Designing an antibody Fv against the helicase domain of PriA

The site on the helicase ATP-binding domain of Bacillus subtilis PriA, a replication restart protein, posed a mixed chemical problem. Its largely helical surface placed aromatic rings beside acidic and basic side chains, so a binder had to cover greasy patches while leaving polar groups with partners.

Target sequence: TLDSDEHKVFLLHGVTGSGKTEIYLQSIEKVLAKGKEAIVLVPEISLTPQMVNRFKGRFGSQVAVMHSGLSTGEKYDEWRKIHRKEVRLVVGARSAIFAPFENLGMIIIDEEHESSYKQEEMPRYHAKEVAIKRAEHHSCPVVLGSATPTLESYARAQKGVYELLSL

Starting Fv: VH: QVQLQQSGTELKKPGASVKISCKATGYFFKSSFMEWIKQRPGHGLEWIGEILVVFSLTNYNENFKGKATFTANTSSNTVYMQLSSLTSEDSAVYYCARFSGSEGLGYWGQGTLVTVSA VL: DIVMTQSQKFMSTSVGDRVSVTCKASQNVNNYLAWYQEKPGQSPKTLIYSATNRASGVPDRFTGSASGTDFTLTITNVQSEDLAEYFCQQHYGRQSTFGGGTKLEIK

Co-folded model of the target and the binder:
């Protein structure tokens, strides 16, 4: 269901340790096999070396990682890799939602409930809202993962606006 | 349907500054590398530099450091280039362009003529 | 800086001919090279990106090729509207650079 060429928003509800990350990895494998690209957002505090190594171990040199610890030159170079089509997957914090992929096939937001996805300083934005807009443009799915979905997201799933997937 | 609309012709005196705007329409502005190019007759095209809008990161040609400054206003989808301490060598047409890995500089503004004379 | 050299500043041809515009890079640019066409009174337009790929809407008579650091834009069946200046540009280095340009004239 997650390999559709349709714009749909899925709410993946599962507790920590329920296998959400493996579902992300398998879904990304299918997207990359189609020759498309993917964005994975993870809160900065959750973007640990262990998390990074899971993605790099699975996808090798196809992954760009964007986090606050990168120097300005490193951020520039990682963004150029995306631009040059040297990588097809970005894993990063909030601003990675703007990665310049031209053939985007999936956007995943882990811990969608996290307040850090909203930029409070000008210019303000919310990564989830940008993700939905980008996915509409590229006709691709958005996966919102959480053990504790926001009340708004859960209500939208109950109304059928988002498709709920429980683990 | 990306379009880049630049501000109009500028006539300036030596020593002044000028600020050229480039307004983008269409697909996601923040994801863009927006580039600036100088064209003088007989000198071809000269890359001035670029701004990566999402991080407000600028990368200037060494020959233009201290001369050119790039900024962006994401709420209006506009990038700006300011040229300081103008001399006759700054008289040129200036283009903004949007870089795309699948099209190179596939979208160019219409150009802004800057003339510097006493 | 990576120097891009277009050794022919001017070239003359006739409608229906085949012409090749060359560009040499001073070092390997890993095919991060584009070709642009600039007609009088118009902004430049992308013809070729990634050394060999035609941009959207560009006629198939325009072909890009690469051998090491030597890059070629070939125009077959030249048309009168191909009267223009042609530029190469590398995007490999952090400092992007253009070739000096080649003006194509129709006899």
């Amino acid at each position: 269901t997650l390999d559709s060429d349709e714009h749909k928003v899925f709410l993946l509800h599962g507790v920590t340790g329920s296998g959400k990350t493996e579902i992300y990895l398998q879904s990304i494998e299918k997207v990359l096999a189609k020759g498309k690209e993917a964005i994975v957002l993870v809160p900065e505090i959750s973007l640990t070396p262990q998390m990074v190594n899971r993605f790099k171990g699975r996808f090798g040199s196809q992954v760009a990682v964007m986090h606050s610890g990168l120097s300005t030159g490193e951020k520039y170079d990682e963004w150029r890799k995306i631009h040059r089509k040297e990588v097809r997957l970005v894993v990063g914090a909030r601003s990675a939602i703007f990665a310049p992929f031209e053939n985007l096939g999936m956007i995943i937001i882990d811990e969608e409930h996290e307040s850090s996805y909203k930029q409070e300083e000008m210019p303000r934005y919310h990564a989830k809202e940008v993700a939905i807009k980008r996915a509409e443009h590229h006709s691709c799915p958005v996966v919102l993962g959480s053990a504790t979905p926001t009340l708004e997201s859960y209500a939208r799933a109950q109304k059928g606006v988002y498709e709920l997937l429980s683990l | 349907q990306v379009q880049l609309q630049q501000s109009g012709t500028e006539l300036k005196k030596p020593g002044a500054s000028v600020k050229i705007s480039c307004k983008a329409t269409g697909y996601f502005f923040k994801s863009s590398f927006m580039e600036w190019i100088k064209q003088r007759p007989g000198h071809g095209l000269e890359w001035i530099g670029e701004i990566l809008v999402v991080f407000s990161l600028t990368n200037y040609n060494e020959n233009f450091k201290g001369k050119a400054t790039f900024t962006a206003n994401t709420s209006s989808n506009t990038v700006y280039m300011q040229l300081s301490s103008l001399t006759s060598e700054d008289s040129a047409v200036y283009y903004c362009a949007r870089f795309s890995g699948s099209e190179g500089l596939g979208y160019w503004g219409q150009g802004t003529l800057v003339t510097v004379s006493a | 800086d990576i120097v891009m050299t277009q050794s022919q500043k001017f070239m003359s041809t006739s409608v229906g001919d085949r012409v090749s515009v060359t560009c040499k890079a001073s070092q390997n640019v890993n095919n991060y090279l584009a070709w642009y066409q600039e007609k009088p009174g118009q902004s430049p337009k992308t013809l070729i990106y990634s050394a060999t790929n035609r941009a959207s809407g560009v006629p198939d008579r325009f072909t890009g090729s690469a051998s090491g650091t030597d890059f070629t834009l070939t125009i077959t069946n030249v048309q009168s509207e191909d009267l223009a200046e042609y530029f190469c540009q590398q995007h490999y280095g952090r400092q992007s650079t253009f070739g000096g340009g080649t003006k194509l004239e129709i006899k």

All structures and binding outcomes here were predicted by computer, and none was measured. Numbering runs sequentially along each chain rather than by an antibody scheme. Binder residues are labelled heavy-chain or light-chain, and all others belong to the target. Each mutant was built from and compared with the incumbent, the best design up to that point.

1. Light-chain Y92G removed a CDR-L3 tyrosine whose backbone hydrogen-bonded to target Arg80 and Arg84. Under this mutation, predicted affinity hardly moved, and the incumbent stayed. The glycine kept the Arg84 bond but lost Arg80, while the backbone of heavy-chain Gly101 gained a bond to Glu102. The ring was probably dispensable because this position bound through its main chain.

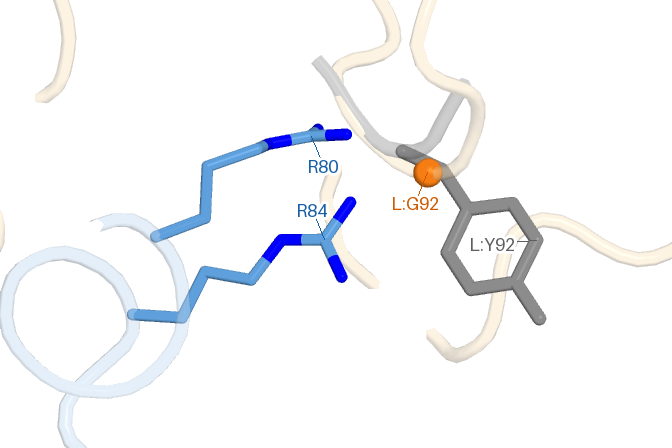
Light-chain Y92G is shown with target Arg80 and Arg84, with the old side chain in gray, the new residue in orange and the target in blue. In every panel, a dashed line is a polar contact in that particular model; the description keeps to bonds found in a majority of the models.

2. Heavy-chain S100N and S102K replaced CDR-H3 serines that both hydrogen-bonded to target Glu102. With these mutations made, the binder was expected to bind about equally well, and neither was kept. The asparagine only grazed Glu102, and the lysine lay against Arg84 instead of pairing with the acid. The serine bonds apparently contributed little, or the new packing offset their loss.

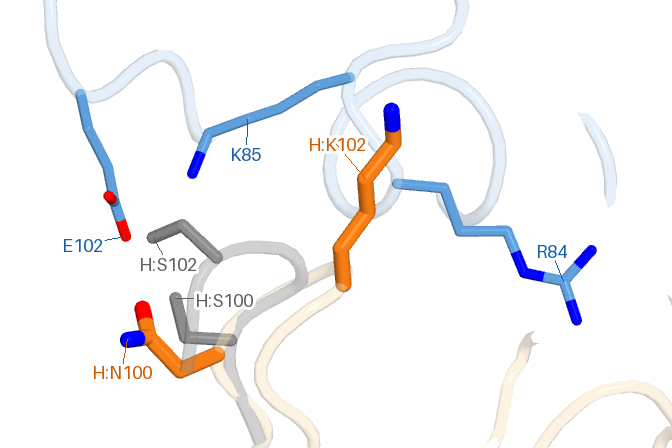
Heavy-chain S102K and S100N are shown near target Arg84, Lys85 and Glu102, with the old binder laid onto the new pose.

3. Heavy-chain E50Q changed a glutamate that touched and hydrogen-bonded to target Tyr76. Light-chain R94L replaced an arginine that lay against Tyr76, bonded to the Gly73 backbone and formed a salt bridge with Asp77, close to the like charge of Arg80. This pair was predicted to bind far more loosely and was discarded. The mutant could not be placed reliably on the target. Removing both charges around Tyr76 may have undone a polar anchor, though their separate effects were unknown.

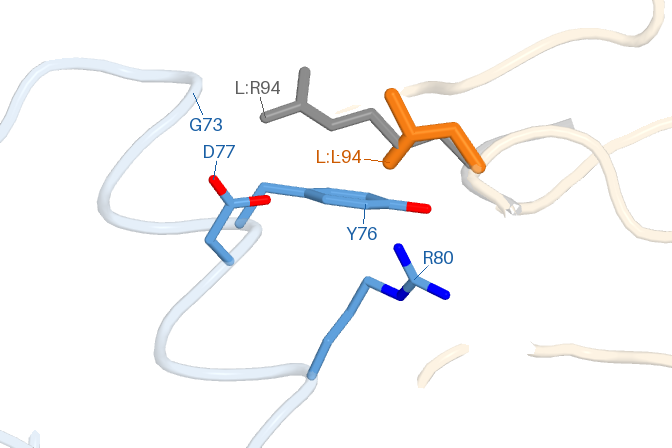
Light-chain R94L is shown with target Gly73, Tyr76, Asp77 and Arg80.

4. Heavy-chain G101K replaced a glycine that brushed target His83 and Glu102, and light-chain G93A replaced one whose backbone bonded to Arg80. The variant bound far worse in the model, so the incumbent stood. No trustworthy arrangement of the complex emerged. Glycine fits tight spaces and unusual backbone angles, and either loop might have depended on that.

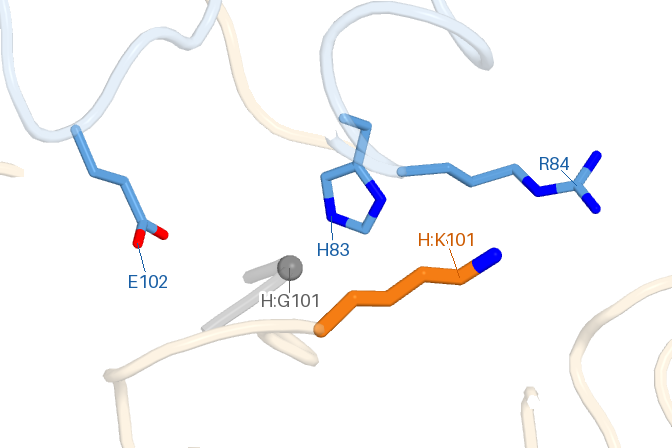
Heavy-chain G101K is shown with target His83, Arg84 and Glu102.

5. Heavy-chain Y27L changed a CDR-H1 ring resting on target His137, and heavy-chain S102T changed a serine bonded to Glu102. Carrying both, the modelled complex appeared about as stable as the incumbent, which remained. Threonine preserved the bond, as its hydroxyl would allow, but the leucine made no lasting contact. Heavy-chain Leu57 gained Tyr76, and light-chain His91 lost its backbone bond to Arg84. The His137 contact seemed to matter little.

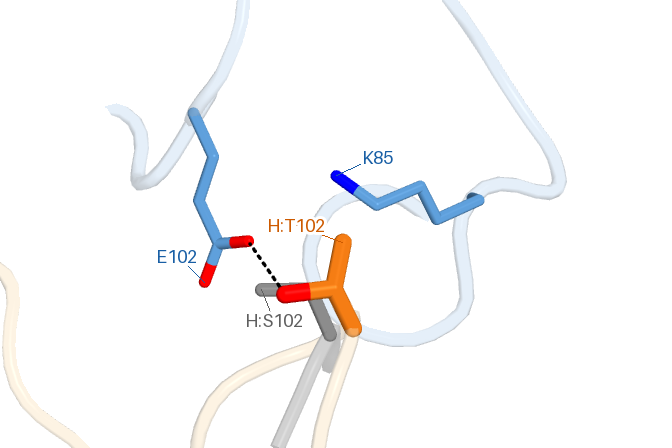
Heavy-chain S102T is shown with target Lys85 and Glu102.

6. Heavy-chain S31M replaced a serine that hydrogen-bonded to the backbone of target Phe98 and touched Pro100. In silico, affinity fell sharply, and the mutation was dropped. The model no longer settled on a convincing complex. Methionine is longer and has no hydroxyl, so crowding, perhaps with loss of the bond, was a likely cause.

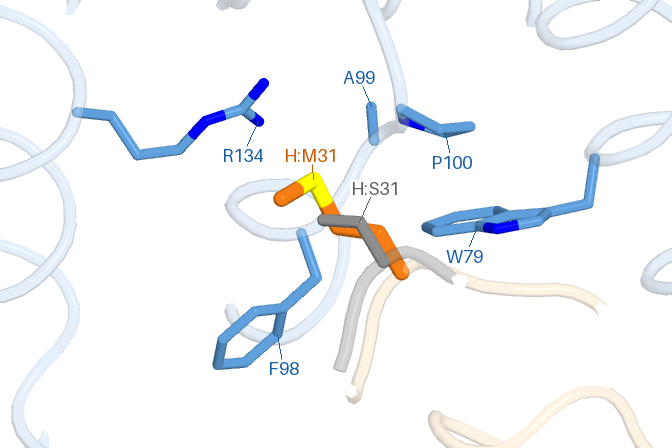
Heavy-chain S31M is shown with target Trp79, Phe98, Ala99, Pro100 and Arg134.

7. Heavy-chain K30L changed a lysine lying on target Phe98, and heavy-chain G104Y changed a glycine with no persistent target contact. Under these mutations, predicted affinity moved upward, and the mutant became the incumbent. The leucine covered Pro123 as well as Phe98, while the tyrosine stayed off the target. Heavy-chain Tyr27 also gained Arg134, and the heavy-chain Gly101 backbone bonded to Glu102. An uncharged side chain plausibly suited this nonpolar patch, but the tyrosine could have helped indirectly by shaping CDR-H3.

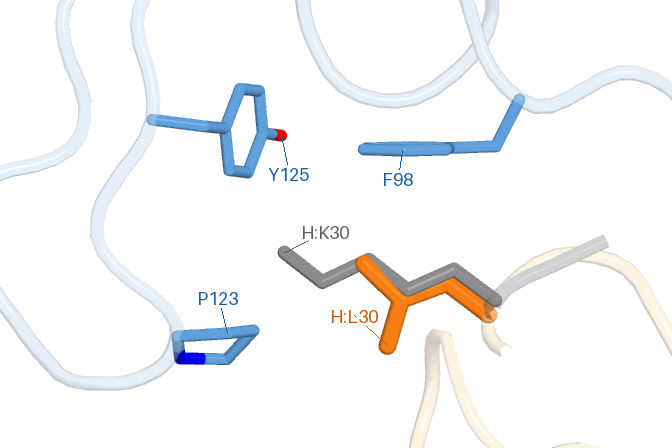
Heavy-chain K30L is shown with target Phe98, Pro123 and Tyr125.

8. Heavy-chain F33Y added a hydroxyl to a ring set among target Tyr76, Trp79, Arg80 and His83, while light-chain G93W replaced the glycine bonded to Arg80. With both made, the binder was expected to bind worse, and neither was retained. The tyrosine kept its neighbours and bonded to the Tyr76 backbone, but the tryptophan merely skimmed Arg84. Arg80 lost its backbone partners at light-chain positions 92 and 93, gaining a salt bridge with heavy-chain Glu50 and a hydrogen bond from light-chain His91. Disturbing the CDR-L3 backbone contacts may have cost more than the new bonds repaid.

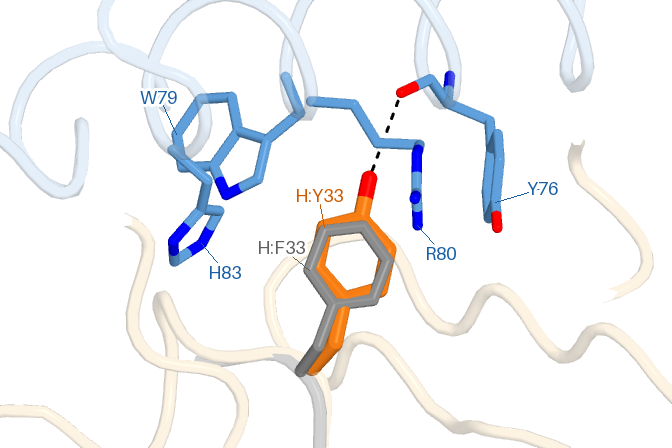
Heavy-chain F33Y is shown with target Tyr76, Trp79, Arg80 and His83.

9. Heavy-chain F28L shrank a residue touching target Arg134 and His137, and heavy-chain F55Y altered a CDR-H2 ring lying against Met66, Lys75, Trp79 and Ser95. This mutant was predicted to bind more tightly and took over as the incumbent. The leucine held only Arg134, whereas the tyrosine kept its packing and added a hydrogen bond to Ser95. Light-chain Arg94 also recovered its bond to the Gly73 backbone. A hydroxyl beside a serine made chemical sense, but the gain could not be assigned to either mutation alone.

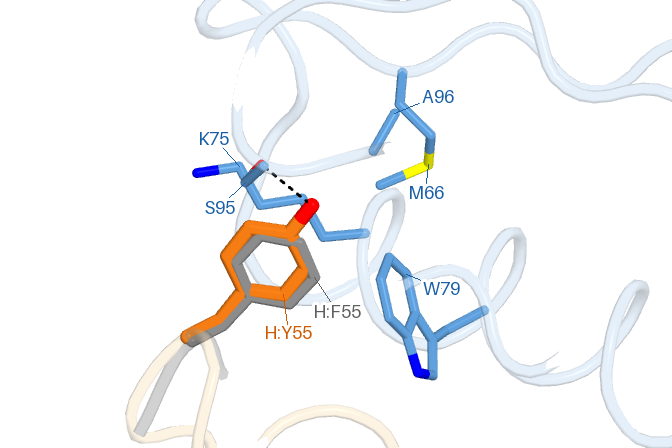
Heavy-chain F55Y is shown with target Met66, Lys75, Trp79, Ser95 and Ala96.

10. Heavy-chain N59Y replaced an asparagine that both touched and hydrogen-bonded to target Tyr76. The variant bound worse by prediction and was set aside. The new ring met Tyr76 without the hydrogen bond, and heavy-chain Leu57 lost contact with that residue. A compact polar partner apparently served Tyr76 better than added bulk.

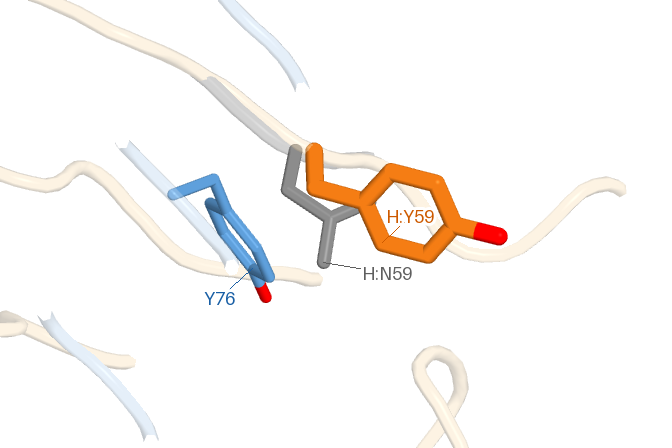
Heavy-chain N59Y is shown with target Tyr76.

11. Light-chain Y32K replaced a CDR-L1 tyrosine that leaned on target Arg84 and hydrogen-bonded to Glu86. Carrying it, the computed complex appeared less stable, so the incumbent held. The lysine bonded to the Arg84 backbone but formed no salt bridge with Glu86, and light-chain Arg94 lost Gly73. Tyrosine probably fitted because it offered a flat face to the arginine and a hydroxyl to the acid, without adding positive charge.

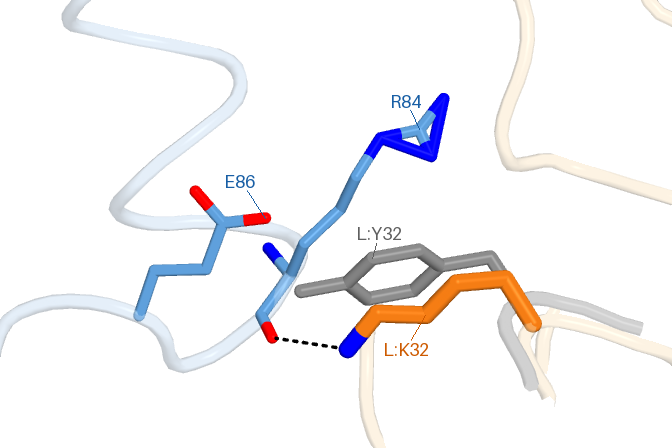
Light-chain Y32K is shown with target Arg84 and Glu86.

12. Heavy-chain L52I moved the branch point of a side chain resting on target Trp79. In silico, the mutation raised affinity, giving a new incumbent. Isoleucine reached both Tyr76 and Trp79, and heavy-chain Leu57 gained Lys75. Meanwhile heavy-chain Tyr27 left Arg134 and His137, and heavy-chain Ser31 lost a backbone hydrogen bond with Trp79. A closer fit against the aromatic pair seemed to outweigh those losses.

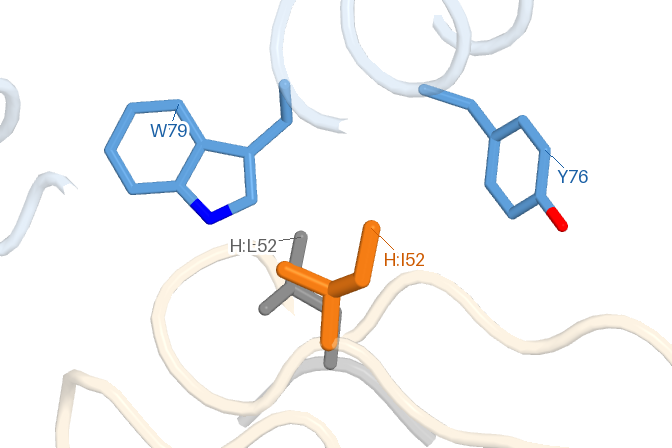
Heavy-chain L52I is shown with target Tyr76 and Trp79.

13. Heavy-chain L30Y enlarged the residue on target Phe98 and Pro123, and light-chain H91N changed one whose backbone bonded to Arg80. Under this pair, predicted affinity dropped steeply, and both were rejected. Each new residue kept its predecessor's contacts, while heavy-chain Phe33 gained Trp79 and heavy-chain Leu57 lost Tyr76. The contacts did not explain so large a fall.

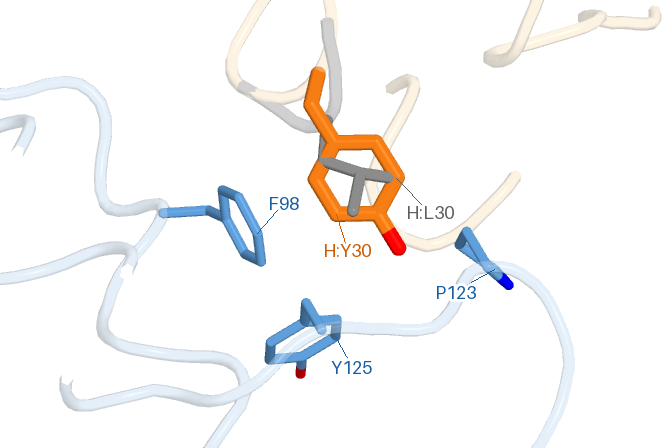
Heavy-chain L30Y is shown with target Phe98, Pro123 and Tyr125.

14. Heavy-chain Y55F removed the hydroxyl bonded to target Ser95 from a ring that also touched Met66 and Trp79, and heavy-chain F99Y added one to a ring on His83. With both made, the binder was expected to bind about as well, leaving the incumbent in place. The phenylalanine lost only Ser95, and the tyrosine stayed on His83. Heavy-chain Tyr27 gained His137 and a bond to Arg134, and heavy-chain Ser31 touched Phe98. The Ser95 bond thus looked optional, unless these other changes compensated for it.

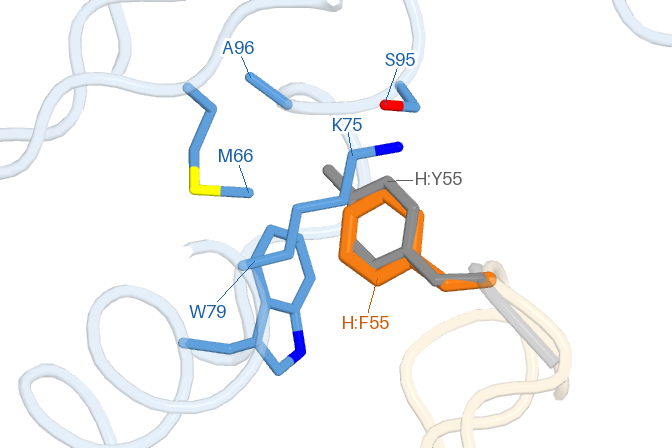
Heavy-chain Y55F is shown with target Met66, Lys75, Trp79, Ser95 and Ala96.

15. Light-chain R94P replaced the arginine that lay on target Tyr76 and paired with Asp77 near Arg80. This mutant was predicted to bind more loosely and was not kept. Proline scarcely reached Tyr76 or Arg80, although heavy-chain Tyr55 gained Lys75 and the light-chain His91 backbone bonded to Arg84. Together with mutant 3, this suggested that the arginine's salt bridge and packing outweighed any repulsion from Arg80, though proline may also have bent the loop.

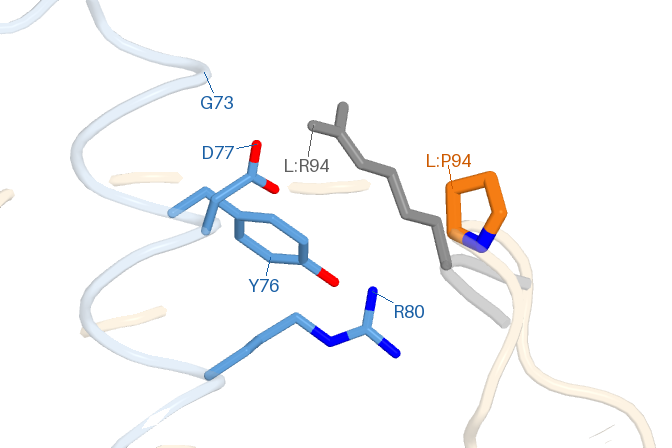
Light-chain R94P is shown with target Gly73, Tyr76, Asp77 and Arg80.

16. Heavy-chain S100R replaced a serine hydrogen-bonded to target Glu102. The variant bound about as well in the model, and the incumbent stayed. The arginine made only glancing contact with Glu102, much like the asparagine of mutant 2. This position seemed tolerant, and a nearby opposite charge did not guarantee a salt bridge.

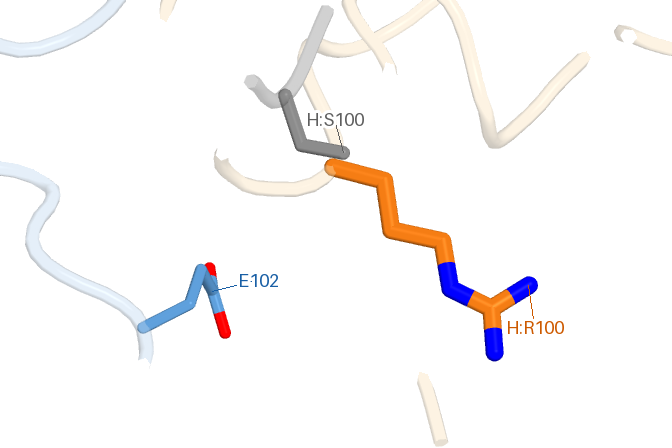
Heavy-chain S100R is shown with target Glu102.

The best design overall was mutant 12, carrying heavy-chain F28L, K30L, L52I, F55Y and G104Y with an unchanged light chain. It was predicted to bind far better than the starting Fv, through a confidently modelled interface.

Final Fv: VH: QVQLQQSGTELKKPGASVKISCKATGYLFLSSFMEWIKQRPGHGLEWIGEIIVVYSLTNYNENFKGKATFTANTSSNTVYMQLSSLTSEDSAVYYCARFSGSEYLGYWGQGTLVTVSA VL: DIVMTQSQKFMSTSVGDRVSVTCKASQNVNNYLAWYQEKPGQSPKTLIYSATNRASGVPDRFTGSASGTDFTLTITNVQSEDLAEYFCQQHYGRQSTFGGGTKLEIK

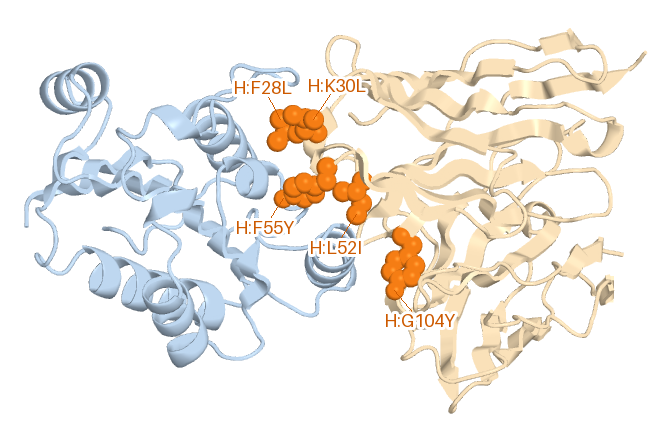
The whole final complex is shown with the target in pale blue, the binder in pale orange and the side chains that differ from the start as orange spheres.

The predictions favored close nonpolar cover of the target's aromatic residues: heavy-chain Ile52 on Tyr76 and Trp79, Val54 on Trp79 and Phe98, and Leu30 on Phe98 and Pro123. A ring at heavy-chain position 55 covered Met66 and Trp79, with heavy-chain Phe33 against Arg80 and His83. Around this core, they favored specific polar partners: heavy-chain Glu50 and Asn59 for Tyr76, light-chain Arg94 for Asp77, light-chain Tyr32 for Arg84 and Glu86, and the CDR-L3 backbone for Arg80. Heavy-chain positions 27, 100 and 102 and the light-chain side chain at 92 appeared tolerant.

The predictions argued against bulk at heavy-chain positions 31 and 59, and against giving up light-chain Tyr32 or Arg94. They also counselled caution with replacing heavy-chain Glu50, Leu30 or Gly101, or light-chain His91 or Gly93, although those losses arose only in paired mutations.